# Fitting a nanobody to a bacterial thioesterase

A methionine, flexible and tipped with a thioether, lies on a strand of the bacterial thioesterase that is the target here. Neighbouring strands and loops complete the site, mixing nonpolar, polar and charged side chains.

Target sequence: MSQKSYEYHLTVPASAIDVLNHVNNVVYLDWVQIAASKHWNHVTRDYFKDEDPAEERLGINKMAWVVMDHHIKYHGQAFKDDEIVVTTTVVQISGATSQRHTTIKRKGEEKVLVSTVTNWCLLKMPQGRPMRVPVEVLELF

Starting nanobody (VHH): QLQLVESGGGLVQAGGSMRLSCAASRNILNYFMGWHRQAPGKQRELVAKILGGLTFYADSVKGRFTISRDNTKNTVYLQMNSLKVEDTAVYYCAAEDLRTMEDYWGQGTQVTVSS

Here is the predicted structure of the unmutated complex.
Amino acid sequence: MSQKSYEYHLTVPASAIDVLNHVNNVVYLDWVQIAASKHWNHVTRDYFKDEDPAEERLGINKMAWVVMDHHIKYHGQAFKDDEIVVTTTVVQISGATSQRHTTIKRKGEEKVLVSTVTNWCLLKMPQGRPMRVPVEVLELF
Amino acid sequence: QLQLVESGGGLVQAGGSMRLSCAASRNILNYFMGWHRQAPGKQRELVAKILGGLTFYADSVKGRFTISRDNTKNTVYLQMNSLKVEDTAVYYCAAEDLRTMEDYWGQGTQVTVSS
């Protein structure tokens, strides 16, 4: 089961709107990070149910992804009550790093409103040591 | 190969401040950069690490030391304030390559804090 991509759906709330009456640029980045987090939780959900021995061996609850950088492009605007689809895709994993591409669209429309490339680093907590992405995790994508 | 060259060490009185610099031979965007120190007769210990905007500090230096980076100069800094005699050590710049998991070390710079 390939799980390289994940969709996060939302309706634009009033709290996302700036003084220019469209979504504040910082909010799109928040949605990008939420989509990545939801994707991680989704791909790890079945692997570690009910005290799975593999979860204990991997220590997935001690893994934390942190952002190294974002490159974000704004192509269009979203407005209050728009139905939004955030699509996030893992495109590369190397060492302790992964790269994600994310697009933000209005539901049912082809136009990309926002696109990003985000580089993530996997840390073993609580010490914050970089860790190589385990093969068992690579296989989830 | 990534090369790391430390500078800025020397002698300082207790309570004083000092800034260490670490110049890297190439861009540092894919490296977890940091500072370690080794006092005579002791094991090398982590002082601080930086990745993007995320920083980590040893408990013994929190609130007194600040790590920062300038990607345009491929340089990492350690600002050391409120220095204590126990901060006396050789300070090493370190880099962890996040894609290969290889470690790189500088030659070290001596910091001596006199009372």
């Amino acid at each position: 089961m390939s799980q390289k991509s994940y969709e996060y759906h939302l309706t634009v709330p009033a709290s996302a709107i700036d003084v220019l009456n469209h979504v504040n640029n910082v909010v799109y980045l928040d949605w990008v990070q939420i989509a990545a987090s939801k994707h991680w939780n989704h791909v790890t959900r079945d692997y570690f149910k009910d005290e799975d021995p593999a979860e204990e061996r991997l220590g997935i609850n001690k893994m934390a992804w942190v952002v190294m950088d974002h490159h974000i492009k704004y192509h269009g605007q979203a407005f209050k009550d728009d139905e939004i689809v955030v699509t996030t895709t893992v495109v590369q994993i190397s060492g302790a790093t992964s790269q994600r591409h994310t697009t933000i669209k209005r539901k049912g429309e082809e136009k990309v409103l926002v696109s990003t490339v985000t580089n993530w680093c996997l840390l073993k907590m609580p010490q914050g040591r970089p860790m190589r992405v385990p093969v068992e995790v690579l296989e989830l994508f | 190969q990534l090369q790391l060259v430390e500078s800025g060490g020397g002698l300082v009185q207790a309570g004083g401040s000092m800034r260490l610099s670490c110049a890297a031979s190439r861009n540092i965007l894919n490296y977890f950069m940091g500072w370690h120190r080794q006092a005579p007769g002791k094991q090398r210990e982590l002082v601080a690490k930086i990745l993007g905007g995320l920083t980590f500090y040893a408990d013994s230096v929190k609130g007194r030391f600040t790590i920062s980076r300038d990607n345009t100069k491929n340089t990492v800094y350690l600002q050391m304030n409120s220095l204590k005699v126990e901060d006396t050590a050789v300070y090493y710049c370190a880099a962890e390559d996040l894609r290969t998991m290889e470690d790189y070390w500088g030659q070290g710079t001596q910091v001596t804090v006199s009372s």

Numbering runs sequentially along each chain and follows no antibody scheme. Every structure and outcome described here is computed, not measured.

That methionine is the target's Met68. At the start, the binder's Leu51 in CDR2 and Leu98 in CDR3 rest against it and against the target's Cys121, while binder residues from CDR1 and CDR3 gather around the target's Pro130. Each mutant makes one change to the binder and is compared with the baseline, the best design so far.

## Leu98 to Lys

Problem: What happens when Leu98 in CDR3 becomes a positively charged lysine?

Solution: The mutant is predicted to bind more weakly, so Leu98 stays. Leucine lies against the target's Met68, Cys121 and Pro130, and its backbone hydrogen-bonds to that of Ala96. The lysine complex cannot be modelled reliably, but burying a charge among these nonpolar groups is probably costly.

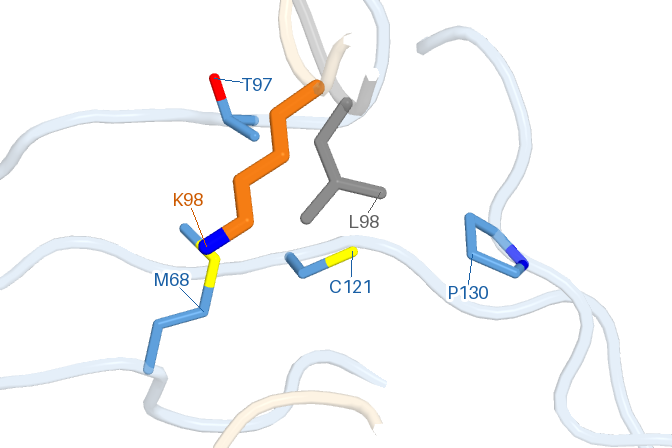
Leu98 to Lys, with the old side chain gray, the new one orange, and target residues Met68, Thr97, Cys121 and Pro130 blue. In every panel, a dashed line is a polar contact in that particular model; only those that persist from model to model count as bonds in the text.

## Leu29 to Tyr

Problem: How does the binder fare with tyrosine replacing Leu29 in CDR1?

Solution: Predicted affinity is higher, and Tyr29 joins the baseline. Leucine only grazes the target's Met68. Tyrosine packs against Met68 and Asp69 and hydrogen-bonds to Asp69 and Asn119, so a ring ending in a hydroxyl seems to suit this mixed surface. Elsewhere, the binder's Glu96 gains a salt bridge to the target's Arg129, which may also help.

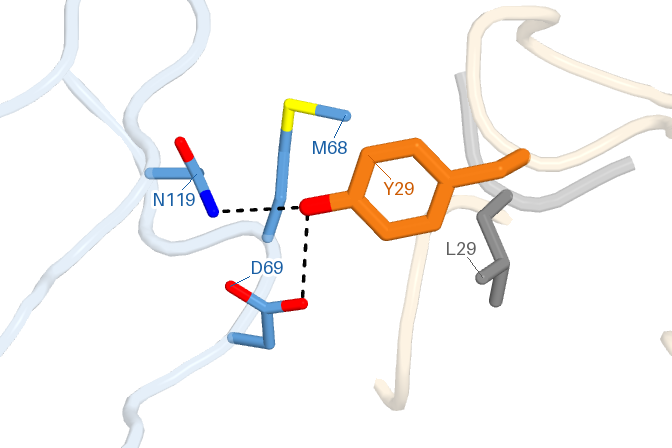
Leu29 to Tyr, with target residues Met68, Asp69 and Asn119.

## Arg99 to Ile

Problem: What comes of trading the long, charged Arg99 in CDR3 for isoleucine?

Solution: This mutant is predicted to bind far more tightly and becomes the baseline. Arginine's side chain makes little contact with the target, whereas isoleucine settles against the target's Ser94 and Thr97. Although those residues are polar, their carbon atoms probably offer a snug seat for a compact, branched hydrocarbon.

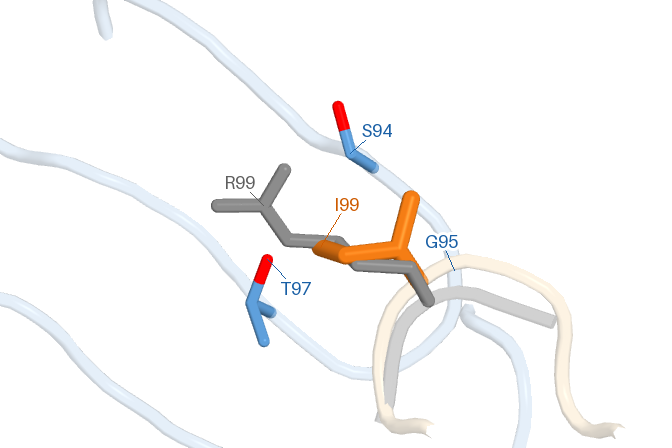
Arg99 to Ile, with target residues Ser94, Gly95 and Thr97.

## Leu98 to Val

Problem: Does shortening Leu98 in CDR3 to valine make a difference?

Solution: Predicted binding is about the same, and the baseline keeps leucine. Valine preserves the backbone hydrogen bond to the target's Ala96 and the packing against Thr97, Cys121 and Pro130. It no longer reaches Met68, and the binder's Thr100 loses its backbone hydrogen bond to the target's Arg132, but these losses appear tolerable.

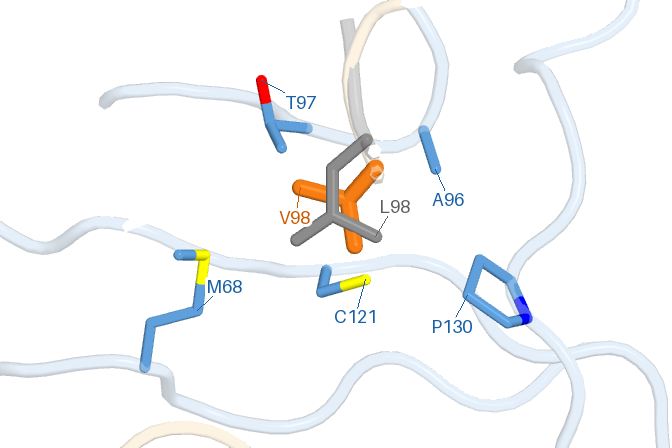
Leu98 to Val, with target residues Met68, Ala96, Thr97, Cys121 and Pro130.

## Leu51 to Tyr

Problem: How does tyrosine perform in place of Leu51 in CDR2?

Solution: It underperforms in silico by a wide margin and is dropped. Leucine packs against the target's Met68 and Cys121, while tyrosine keeps only Met68. The binder's Glu96 also loses its salt bridge, and Leu98 its packing on Met68. New contacts form, from the binder's Phe56 to the target's Gly128 and between the backbones of binder Ile99 and target Gly95, suggesting that the ring shifts the interface unfavorably.

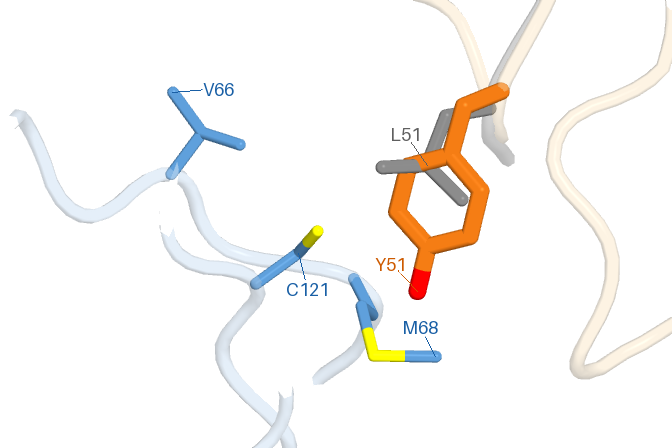
Leu51 to Tyr, with target residues Val66, Met68 and Cys121.

## Tyr29 to Ile

Problem: What follows when the aromatic Tyr29 in CDR1 becomes isoleucine?

Solution: Predicted binding is weaker, so tyrosine remains. Isoleucine hardly reaches the target's Met68, gives up the packing on Asp69, and has no side-chain group that can hydrogen-bond to Asp69 or Asn119. It is probably both too short and too nonpolar.

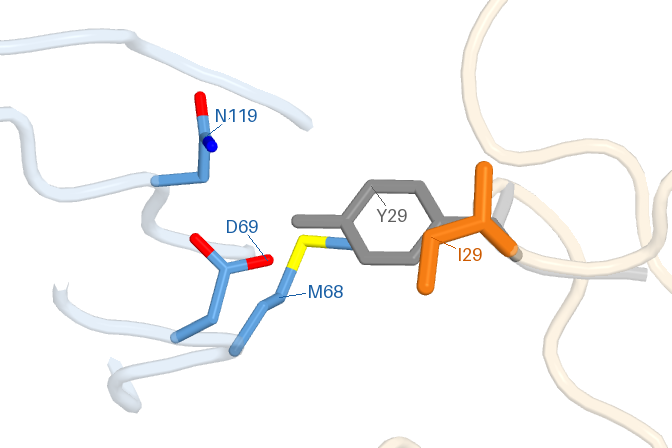
Tyr29 to Ile, with target residues Met68, Asp69 and Asn119.

## Met101 to Leu

Problem: What is the effect of exchanging Met101 in CDR3 for leucine?

Solution: The mutant is predicted to bind better, and Leu101 is carried forward. Methionine lies against the target's loop residues Gly95, Ala96, Pro130, Met131 and Arg132. Leucine keeps all but Ala96, so the contacts alone do not explain the gain. One possibility is that a less flexible side chain gives up less freedom on binding.

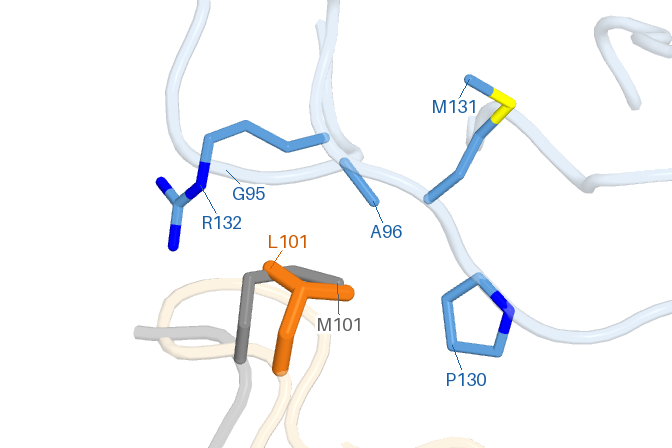
Met101 to Leu, with target residues Gly95, Ala96, Pro130, Met131 and Arg132.

## Tyr29 to Ile, with Leu101 in place

Problem: How does isoleucine at position 29 fare now that the binder carries Leu101?

Solution: Predicted affinity is again lower, and the baseline holds. Here tyrosine rests on the target's Met68 and hydrogen-bonds to Asp69 and Asn119, while isoleucine merely brushes Met68. The change in CDR3 does not seem to alter what CDR1 needs.

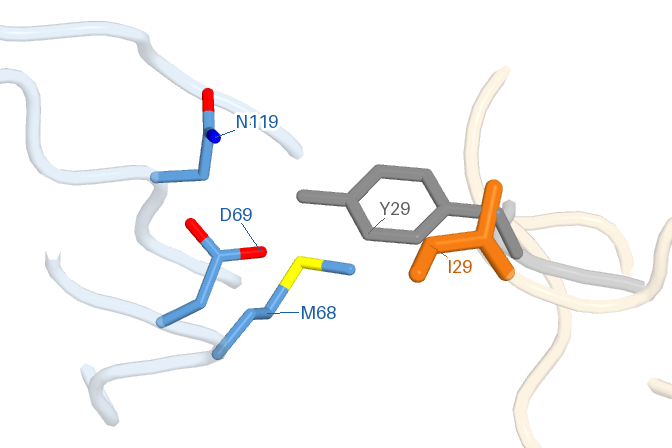
Tyr29 to Ile, shown near the target's Met68, Asp69 and Asn119.

## Tyr29 to Arg

Problem: What does a long, positively charged arginine do in place of Tyr29?

Solution: This mutant is predicted to bind worse and is set aside. Arginine could in principle pair with the target's Asp69, but in the model it only skims Met68, Asp69 and Asn119. Tyrosine's packing and hydrogen bonds are lost with no salt bridge in return, so complementary charge alone appears insufficient.

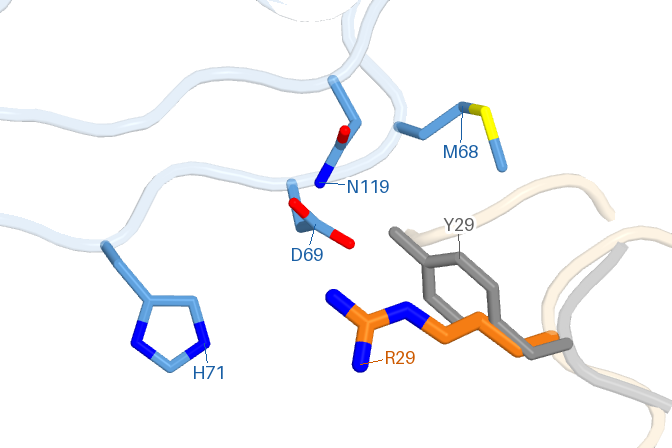
Tyr29 to Arg, with target residues Met68, Asp69, His71 and Asn119.

## Tyr29 to Leu

Problem: What if Tyr29 returns to the leucine of the starting design?

Solution: The mutant underperforms in silico, and Tyr29 stays. Leucine again makes only glancing contact with the target's Met68, and the hydrogen bonds to Asp69 and Asn119 disappear. Tyrosine's predicted advantage thus persists alongside the binder's Ile99 and Leu101.

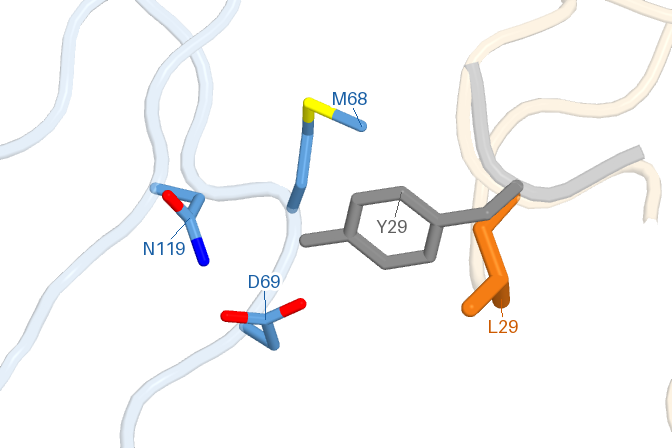
Tyr29 to Leu, with target residues Met68, Asp69 and Asn119.

## Ile99 to Tyr

Problem: How does the design respond when Ile99 in CDR3 becomes tyrosine?

Solution: Predicted binding is much weaker, so isoleucine is retained. Tyrosine still packs against the target's Ser94 and Thr97 and even adds a backbone hydrogen bond to Arg132. These contacts do not account for the drop, though a large ring may be awkward to fit where a compact side chain sits comfortably.

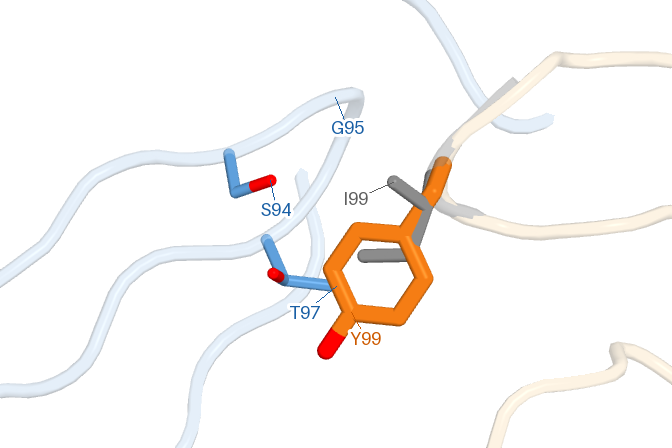
Ile99 to Tyr, with target residues Ser94, Gly95 and Thr97.

## Ile99 to Thr

Problem: What about replacing Ile99 with threonine, which is similarly branched but smaller and polar?

Solution: Predicted affinity is lower, and the change is not kept. Isoleucine's packing on the target's Ser94 and Thr97 gives way to faint contact with Ser94, Gly95 and Arg132. The binder's Leu101 also stops packing against Arg132. Branching seems to need enough nonpolar bulk to go with it.

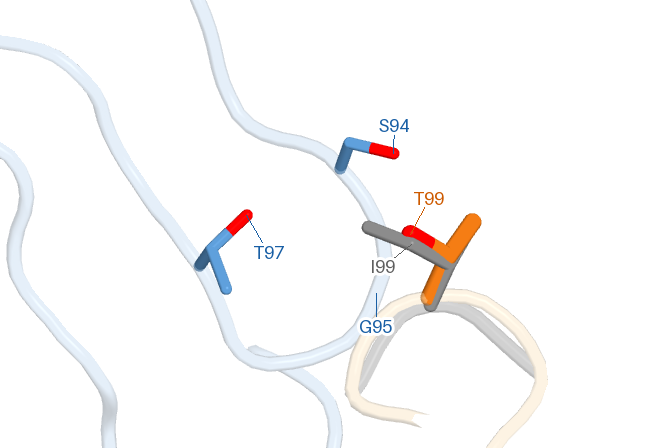
Ile99 to Thr, with target residues Ser94, Gly95 and Thr97.

## Leu51 to Phe

Problem: How does phenylalanine, a ring without a hydroxyl, compare with Leu51 in CDR2?

Solution: The mutant is predicted to bind far worse, leaving Leu51 in place. Phenylalanine keeps leucine's contacts with the target's Met68 and Cys121 and adds Val66, so lost contacts are not the explanation. Since tyrosine also fares poorly, the likely trouble is the size or flat shape of an aromatic ring.

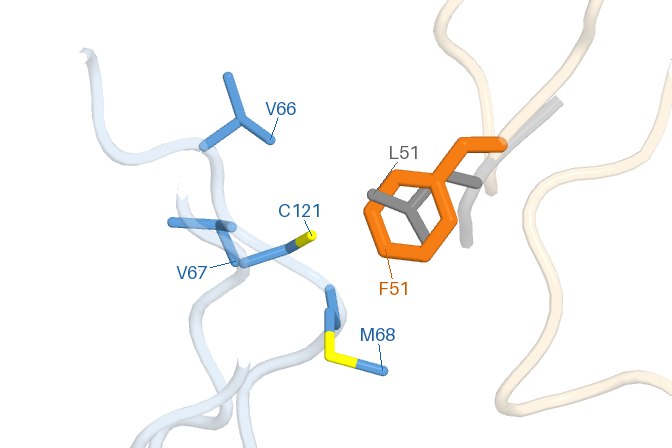
Leu51 to Phe, with target residues Val66, Val67, Met68 and Cys121.

## Leu54 to Tyr

Problem: What happens when Leu54, further along CDR2, becomes tyrosine?

Solution: Predicted affinity is essentially unchanged, and the baseline keeps Leu54. Leucine leans on the target's Val66, while tyrosine reaches both Val66 and Leu123. There seems to be room for a ring here, although the wider contact brings no clear benefit.

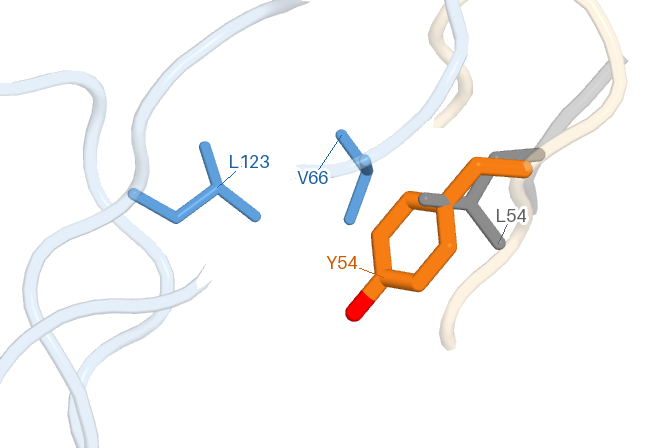
Leu54 to Tyr, with target residues Val66 and Leu123.

## Leu98 to Gln

Problem: How does glutamine, polar but uncharged, serve in place of Leu98 in CDR3?

Solution: This mutant is predicted to bind much more weakly and is discarded. Leucine nestles among the target's Met68, Thr97, Cys121 and Pro130, with its backbone bonded to Ala96. Glutamine yields no trustworthy model of the complex, so its contacts are unknown. Taken with lysine and valine, it suggests that this position needs a nonpolar side chain.

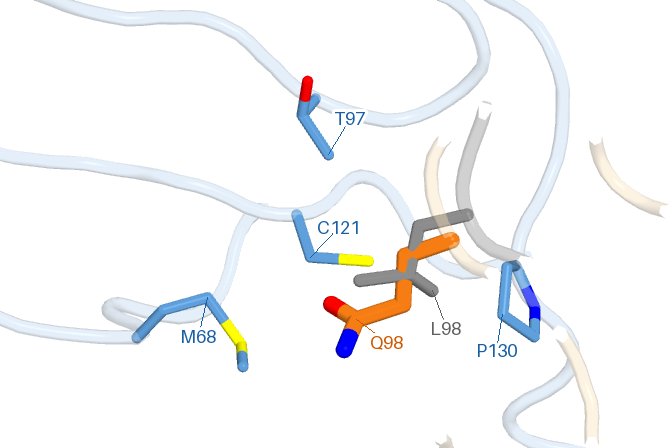
Leu98 to Gln, with target residues Met68, Thr97, Cys121 and Pro130.

## Tyr29 to His

Problem: What results from changing Tyr29 in CDR1 to histidine, another ring capable of hydrogen bonding?

Solution: Predicted binding is weaker, and tyrosine is kept. Histidine scarcely meets the target's Met68 and Asp69, and it does not reproduce tyrosine's hydrogen bonds to Asp69 and Asn119. Its smaller ring probably cannot carry a polar group far enough.

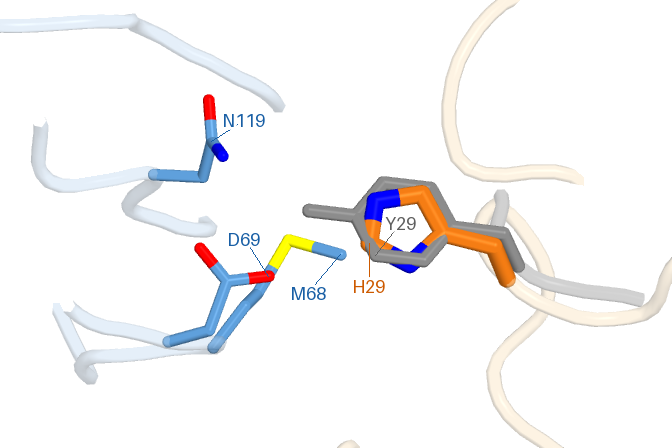
Tyr29 to His, with target residues Met68, Asp69 and Asn119.

## Leu29 to Tyr, Arg99 to Ile and Met101 to Leu together

The best design of the series combines these three changes. It is predicted to bind far more tightly than the start, and its interface is modelled with confidence.

Final sequence: QLQLVESGGGLVQAGGSMRLSCAASRNIYNYFMGWHRQAPGKQRELVAKILGGLTFYADSVKGRFTISRDNTKNTVYLQMNSLKVEDTAVYYCAAEDLITLEDYWGQGTQVTVSS

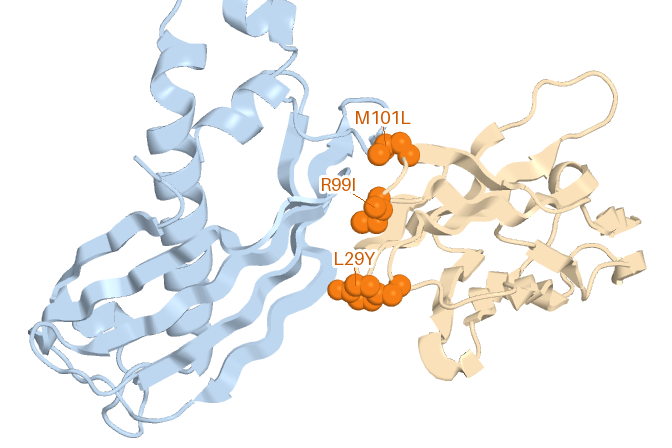
The whole final complex, with the target pale blue, the binder pale orange, and the side chains that differ from the start as orange spheres.

## What does this target want from a binder?

The predictions favor a core of medium-sized aliphatic side chains. The binder's Leu51 and Leu98 cover the target's Met68 and Cys121, and Leu98 also meets Thr97 and Pro130 while bonding to the backbone of Ala96. The binder's Ile99 fits against the target's Ser94 and Thr97, and its Leu101 lies along the loops at Gly95 and Pro130 to Arg132.

Around that core, the models favor polar groups that reach their partners. Tyrosine at binder position 29 outperforms every alternative tried in silico, resting on the target's Met68 and hydrogen-bonding to Asp69 and Asn119. In the final model, the binder's Glu96 and Asp103 form salt bridges with the target's Arg129. Binder Lys49 bonds to the backbone of target Gly128, the backbone of binder Thr100 bonds to target Arg132, and binder Phe32 covers target Leu123 and Pro130. No mutant tests these supporting positions directly.

Valine at binder position 98 and tyrosine at 54 appear tolerated. The predictions argue against aromatic rings at 51, charged or polar side chains at 98, arginine, tyrosine or threonine at 99, and giving up the tyrosine at 29.